# Reviewing a nanobody interface on a RelE-like nuclease domain

A lone histidine sits on a helix in this binding site, with arginines nearby and exposed phenylalanines on the adjoining strands. The site belongs to a Phage-Barnase-EndoU-ColicinE5/D-RelE like nuclease 2 domain-containing protein, and the binder is a 120-residue nanobody. Every structure and binding outcome here is computed, and none is measured.

Target sequence: MRRLSDYADRDIRLTDERLEHIEQRSEMKGQIDRIEETLQKPDDIRKSEQDEDVFLYYRQYDETRVTEKYLLVVVKIGVDSPFVITAFYTDRIKSGTVVDVE

Starting nanobody: QVQLQESGGGLVQPGGSLRLSCAASGSTGRIAITGWYRQDPGKGRELVALIFDIGIEDYAGSVKGRFTISRDNAKNTVYLEMSSLKPEDTAVYYCNADVLRSGDTFEDFWGQGTQVTVSS

The two are predicted to dock like this:
Amino acid sequence: MRRLSDYADRDIRLTDERLEHIEQRSEMKGQIDRIEETLQKPDDIRKSEQDEDVFLYYRQYDETRVTEKYLLVVVKIGVDSPFVITAFYTDRIKSGTVVDVE
Amino acid sequence: QVQLQESGGGLVQPGGSLRLSCAASGSTGRIAITGWYRQDPGKGRELVALIFDIGIEDYAGSVKGRFTISRDNAKNTVYLEMSSLKPEDTAVYYCNADVLRSGDTFEDFWGQGTQVTVSS
Repeated sequence: MRRLSDYADRDIRLTDERLEHIEQRSEMKGQIDRIEETLQKPDDIRKSEQDEDVFLYYRQYDETRVTEKYLLVVVKIGVDSPFVITAFYTDRIKSGTVVDVE
Repeated sequence: QVQLQESGGGLVQPGGSLRLSCAASGSTGRIAITGWYRQDPGKGRELVALIFDIGIEDYAGSVKGRFTISRDNAKNTVYLEMSSLKPEDTAVYYCNADVLRSGDTFEDFWGQGTQVTVSS
């Protein structure tokens, strides 16, 4: 279990099970520092239109092991204990309600 | 308990198409992520595609533009449409359902797999 923080100083939990799920993609191995950096300094945050507790944190990276340049971190932020659902590199920012980072 | 039943595998020629199905039954609850993985003999399982209940799709780079994942909620079924198939797509394809329970607990369920063989 790791405790990460986001731009609003929320504790975001990354469980060992979720990390194992994320690392099934080889390009995500060893990427915990980028996952936390994306939570702390996102370029774009979207609130899911399908689940209002789910937020999509995006950060662009110049160097990845794939062609995709955005790291997406998907987080469930509820009343109790926020946690990472998944993370992966993507080319697209999904439509949704923009969340101000400031 | 969730049971996953894959179908649609088979033998096709290069350039051909197949559609895999993954039907979920049992105490499905909320399936947060459904996906397809594949495994070559002697290798580990490799992610092929995921579909999230929030409408996000994720594809491995080797299948982008050729494979499409989709979901039919009325049938509790996820599909993988495979086109422009290549010999390197030959593998056993496994369906996985990643079910979010209360809190942050996920349960994973796996099908038994369906063989896809791409050969001239």

In the starting model, the binder's CDR3 loop meets target Arg13, Arg18, His21 and Phe83. CDR2 covers target Thr86 and Phe88 and reaches Arg25 and Gln50. CDR1 pairs with target Asp51, while the framework touches target Gln24, Arg25 and Glu68.

## The histidine helix and its surroundings

The predicted affinity of the D98L mutant, set against the starting design, comes out far behind. Binder Asp98, in CDR3, forms a salt bridge with target Arg18 and a hydrogen bond to His21, despite the like charge of target Glu17 nearby. Leucine can make neither interaction, and the mutant cannot be placed reliably on the target. The polar pairing probably outweighs any repulsion, and Asp98 stays.

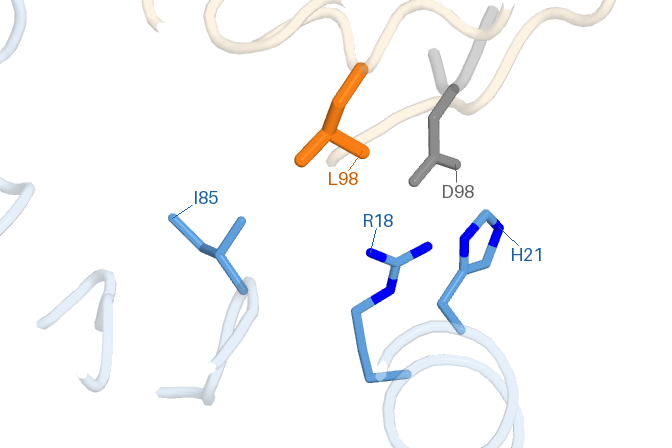
D98L beside target Arg18, His21 and Ile85, with the old side chain in gray, the new one in orange and target residues in blue. Dashes in these pictures mark polar contacts in a single prediction; the discussion ignores those that don't recur across predictions.

According to the structural model, L50F leaves binding essentially unaffected. In CDR2, Leu50 only grazes target Arg25, whereas phenylalanine rests against Arg25 and Phe88, and binder Phe52 gains contact with target Val74. The extra packing brings no evident benefit, so leucine is kept.

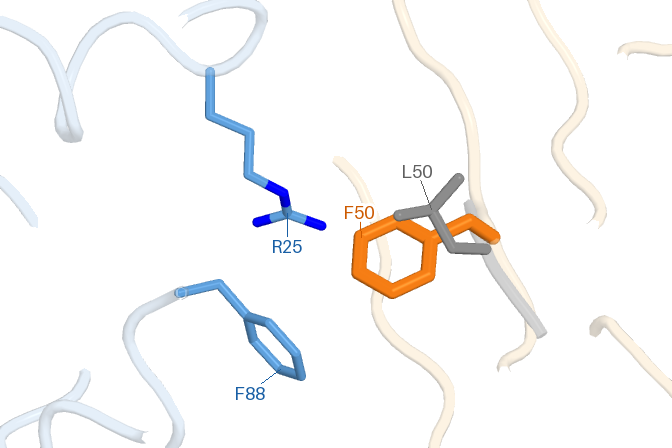
L50F with target Arg25 and Phe88.

The G103D mutant is predicted to bind more tightly than the starting design and becomes the best design so far. Gly103, in CDR3, brushes target Phe83, and the aspartate has no lasting target contact. Elsewhere, binder Ile54 gains target Val54, binder Ile56 loses target Leu56, and binder Asp104 loses its salt bridge to target Arg13. These contacts do not explain the gain, although replacing a flexible glycine may steady the loop.

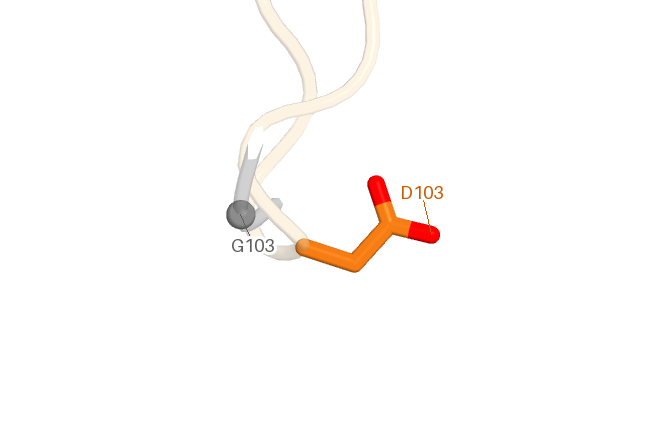
G103D, with no target residue close enough to be drawn.

## The Phe88 surface and the CDR1 edge

All told, the I56V mutant is expected to bind much like the best design so far. The shorter CDR2 side chain still lies against target Phe88 and Lys94, and binder Ile54 picks up target Leu56 and Val74. Either branched hydrophobic residue seems adequate, and Ile56 is retained.

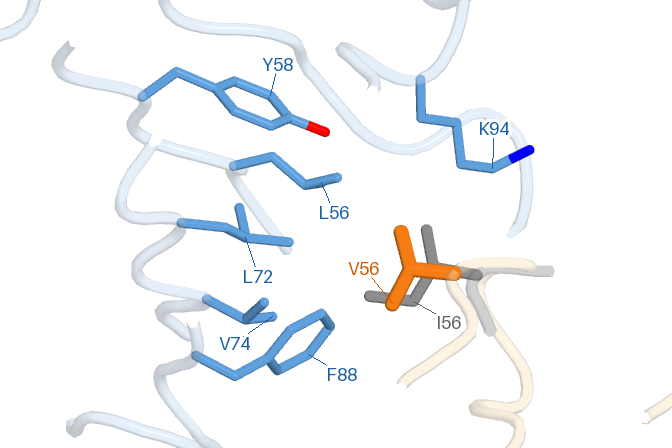
I56V among target Leu56, Leu72, Val74, Phe88 and Lys94.

D58G in the binder greatly weakens predicted binding. Asp58, in CDR2, sits against target Arg25 and Phe88 and forms a salt bridge with that arginine, while glycine keeps only a glancing contact with Phe88. Binder Ile56 also leaves target Phe88, and new packing by binder Ile33, Ile56 and Asp98 does not compensate. The position appears to need a side chain that reaches this surface, and the mutation is dropped.

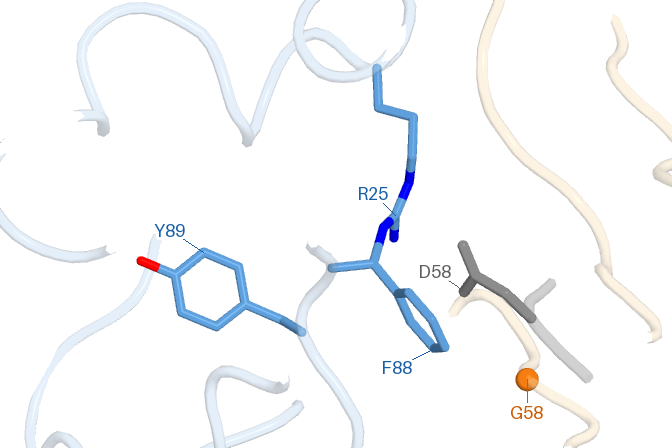
D58G near target Arg25, Phe88 and Tyr89.

With R30S and Y59F together, computed affinity is roughly maintained. Serine removes the salt bridge from CDR1 Arg30 to target Asp51, but also takes a positive charge away from target Lys76, so the effects may cancel. Binder position 59, in CDR2, has no persistent target contact with either ring. Neither mutation is tested alone or carried forward.

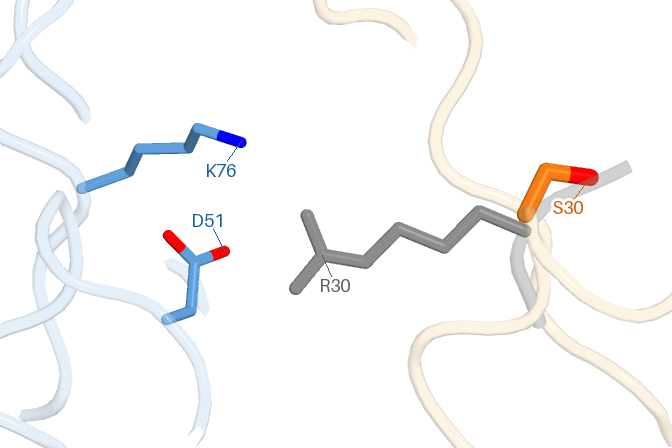
R30S with target Asp51 and Lys76.

## The strand faces and the Gln50 loop

Set against the best design so far, the L100G mutant comes out far behind in predicted affinity. Leu100, in CDR3, leans on target Phe83. Glycine loses that contact, although binder Asp104 regains its salt bridge to target Arg13. The cost may come from a looser loop as well as lost hydrophobic packing, and leucine stays.

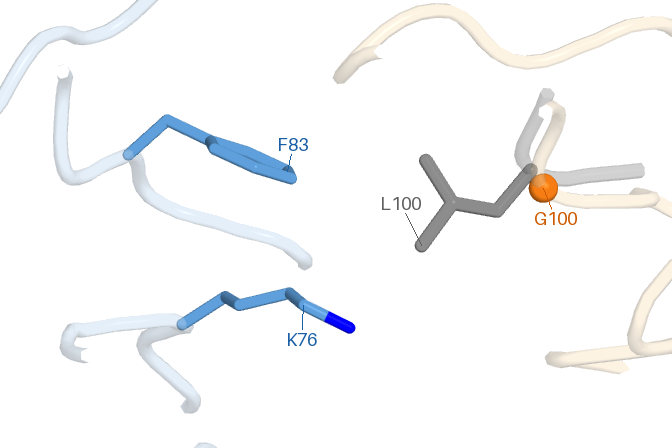
L100G beside target Lys76 and Phe83.

In the model, F52K sharply decreases binding. The ring of CDR2 Phe52 lies against target Thr86 and Phe88, and with lysine no dependable bound arrangement emerges. A flexible, positively charged chain is probably a poor substitute on this largely nonpolar patch near target Arg25. The mutation is discarded.

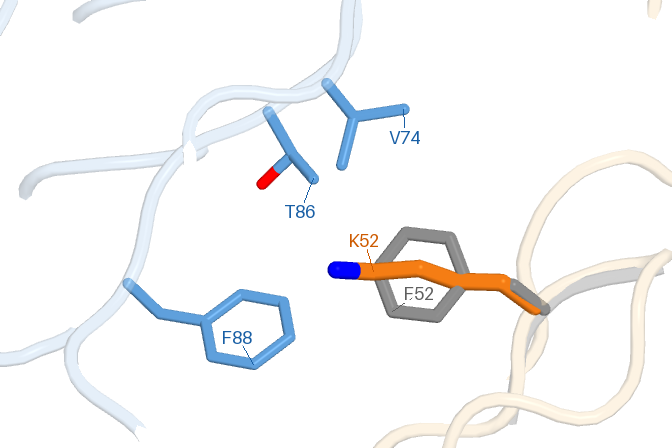
F52K laid onto the earlier design's pose, with target Val74, Thr86 and Phe88.

The D53G mutant is predicted to bind far less tightly than the best design so far. Both aspartate and glycine at this CDR2 position merely skim target Gln50, and binder Ile56 regains target Leu56, so the contacts leave the loss unexplained. Asp53 may help hold the binder's loop in shape, and it is kept.

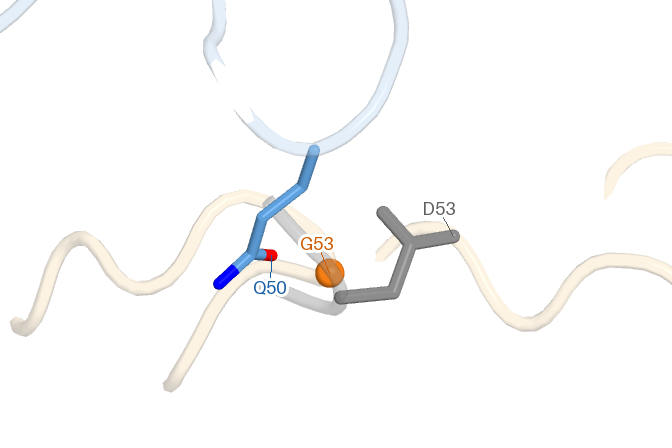
D53G next to target Gln50.

Taken together, F52T and F106H give a mutant expected to bind much more weakly. Beforehand, binder Phe52 covers target Thr86 and Phe88, while CDR3 Phe106 nestles against target Arg18, Phe83 and Ile85. Afterward the binder's placement is uncertain. Both replacements are smaller and more polar, which plausibly erodes packing, but their shares cannot be separated. Neither is adopted.

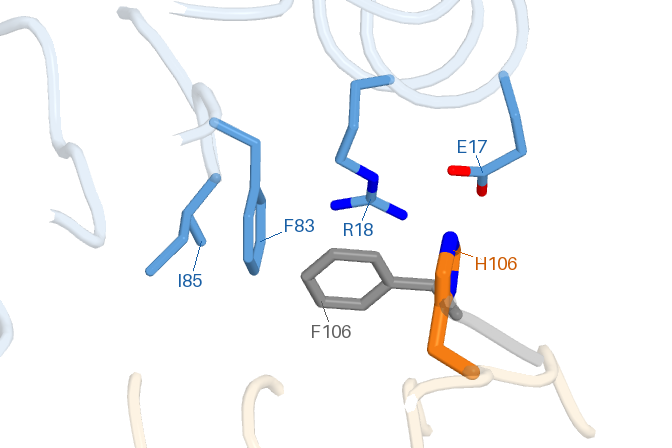
F106H laid onto the earlier design's pose, with target Glu17, Arg18, Phe83 and Ile85.

I54Y in the binder weakens modelled binding. Ile54, in CDR2, touches target Gln50 and Val54, and tyrosine keeps only Gln50. Binder Asp53 gains a hydrogen bond to target Ser48 and contact with Gln50, and binder Ile33 reaches target Thr86, without making up the difference. A compact aliphatic side chain may fit better here, so isoleucine remains.

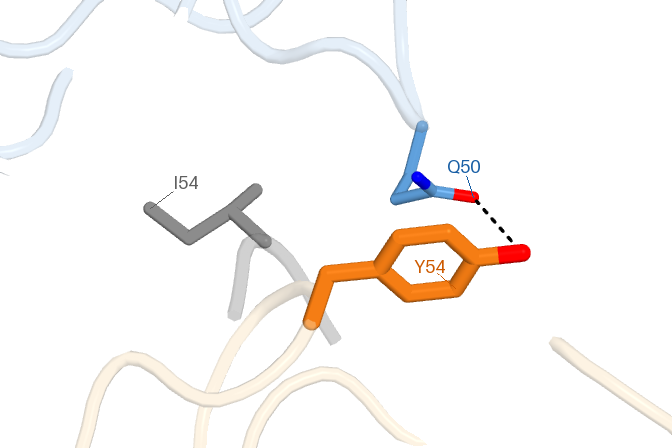
I54Y beside target Gln50, with the old binder laid onto the new pose.

## Around Arg18 and Arg25

With D98N and F106L, predicted affinity is greatly worsened. Asparagine removes the charge that pairs binder Asp98 with target Arg18, beside its hydrogen bond to His21. Leucine removes the ring that binder Phe106 sets against target Arg18, Phe83 and Ile85. The model finds no convincing complex, perhaps because both mutations disturb partners of the same arginine. Either could be responsible, and both are dropped.

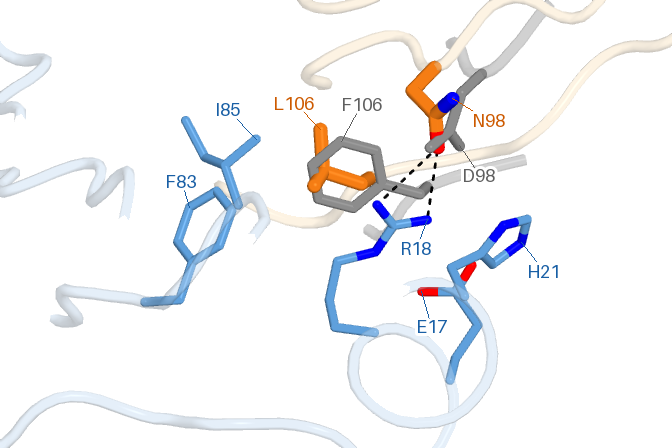
F106L and D98N with target Glu17, Arg18, His21, Phe83 and Ile85.

The computed affinity of the D58Y mutant comes out ahead of the best design so far. Tyrosine gives up the aspartate's salt bridge to target Arg25 but still packs against Arg25 and Phe88, and it adds a hydrogen bond to target Glu27. Binder Ile54 also gains a backbone hydrogen bond to target Lys94. Read alongside D58G, this suggests that filling the space matters more than carrying a negative charge. D58Y is carried forward with G103D.

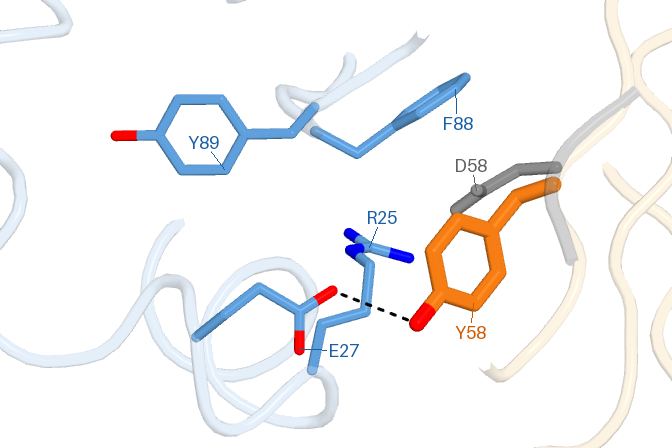
D58Y among target Arg25, Glu27, Phe88 and Tyr89.

## The rims of the site and the His21 region

According to the model, I33M with D104T decreases binding by a large margin. CDR1 Ile33 lightly touches target Arg18, His21 and Ile85, whereas methionine presses on His21. In CDR3, Thr104 keeps the aspartate's contact with target Phe83 and adds Arg13. Meanwhile, packing is lost between binder Tyr37 and target Gln24, and between binder Phe106 and target Ile85. The longer methionine may displace its neighbours, but no mutant isolates it, and the pair is set aside.

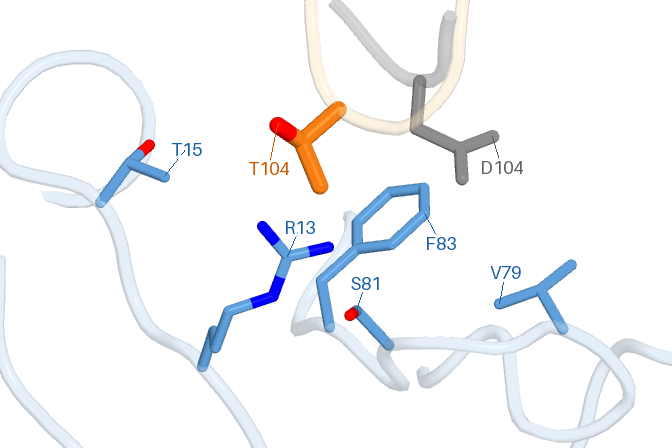
D104T near target Arg13, Thr15, Val79, Ser81 and Phe83.

The mutant carrying I54T and F106I is predicted to bind far less tightly than the best design so far. Binder Ile54 normally meets target Gln50, Val54 and Lys94, and binder Phe106 meets target Arg18, Phe83 and Ile85. The mutant has no trustworthy pose from which to read new contacts. Reduced hydrophobic surface at either position could account for the loss, and neither mutation is kept.

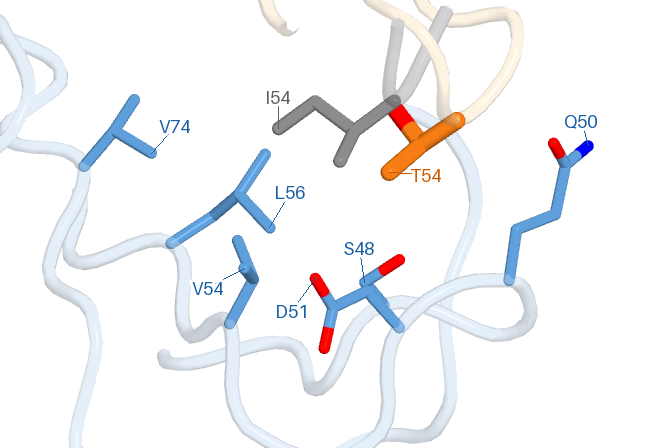
I54T with target Ser48, Gln50, Asp51, Val54, Leu56 and Val74.

On balance, the D104P mutant is expected to bind about as strongly as the best design so far. Proline preserves this CDR3 position's contact with target Phe83 and adds Arg13 and Thr15. Binder Asp103 now touches target Phe83 and Lys76, forming a salt bridge with the lysine, while binder Ile54 loses its backbone hydrogen bond to target Lys94. The rearrangement seems to offer no net advantage, so Asp104 stays.

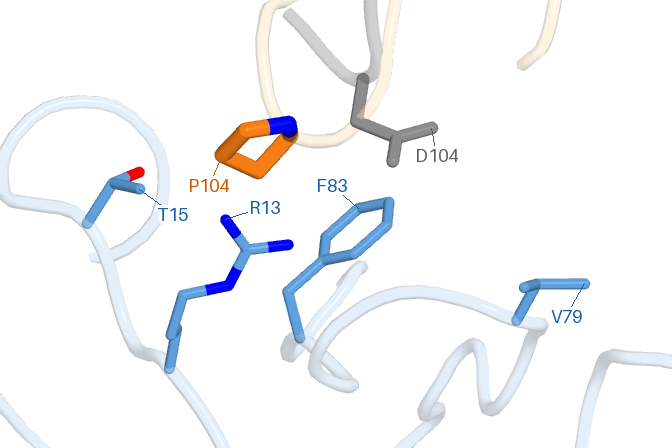
D104P beside target Arg13, Thr15, Val79 and Phe83.

F52Y and D98E together strengthen predicted binding, and both are adopted. Binder Tyr52 retains the ring's packing against target Thr86 and Phe88 and adds hydrogen bonds to target His21, Arg25 and Thr86. Binder Glu98 preserves the salt bridge to target Arg18 and the hydrogen bond to His21, still close to Glu17. Binder Ile54, Leu100 and Phe106 lose their links to target Lys94, Phe83 and Ile85, respectively. The new hydrogen bonds are a plausible source of the gain, but the longer acid could also contribute.

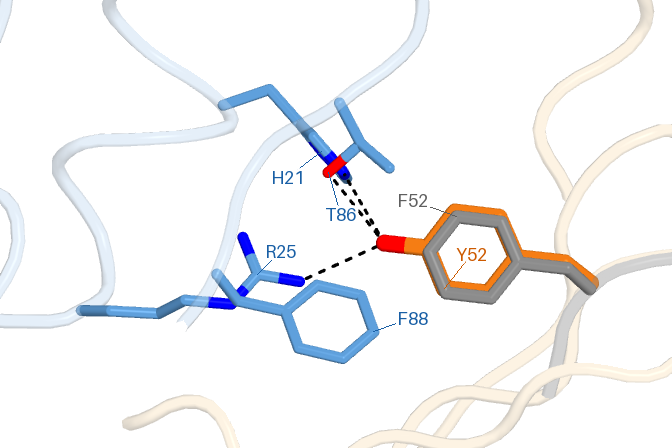
F52Y with target His21, Arg25, Thr86 and Phe88.

## The whole interface

The best design overall carries F52Y, D58Y, D98E and G103D. It is predicted to bind far better than the starting nanobody, and its interface is modelled with confidence.

Final sequence: QVQLQESGGGLVQPGGSLRLSCAASGSTGRIAITGWYRQDPGKGRELVALIYDIGIEYYAGSVKGRFTISRDNAKNTVYLEMSSLKPEDTAVYYCNAEVLRSDDTFEDFWGQGTQVTVSS

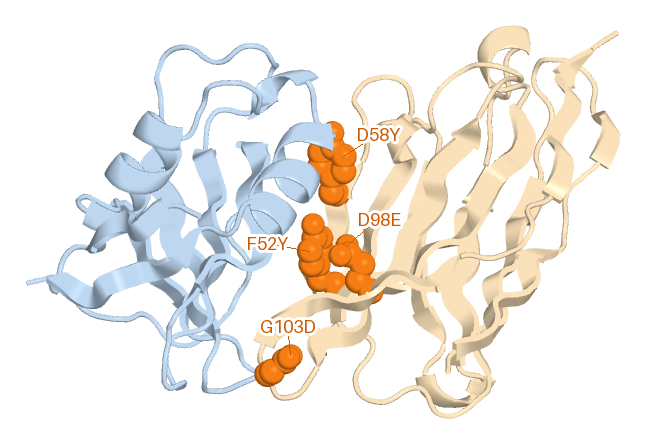
The whole final complex, with the target in pale blue, the binder in pale orange and the side chains that differ from the start as orange spheres.

The predictions favor an acid at binder position 98, facing target Arg18 and His21, and aromatic rings at binder positions 52 and 58, around target Phe88. Tyrosine suits both ring positions, apparently because it combines packing with hydrogen bonding. Binder Phe106 is worth preserving against target Arg18 and Phe83, since every mutant that replaces it fares much worse in the models, though always alongside another mutation.

Around this core, the models favor a binder with isoleucine at 54, isoleucine or valine at 56, leucine at 100, and aspartate over glycine at 53 and 103. Binder positions 30, 50, 59 and 104 show some tolerance, and added contacts alone do not ensure better predicted affinity. The changes to avoid in the binder are glycine at 53, 58 or 100, lysine at 52, a bulky ring at 54, and loss of the negative charge at 98.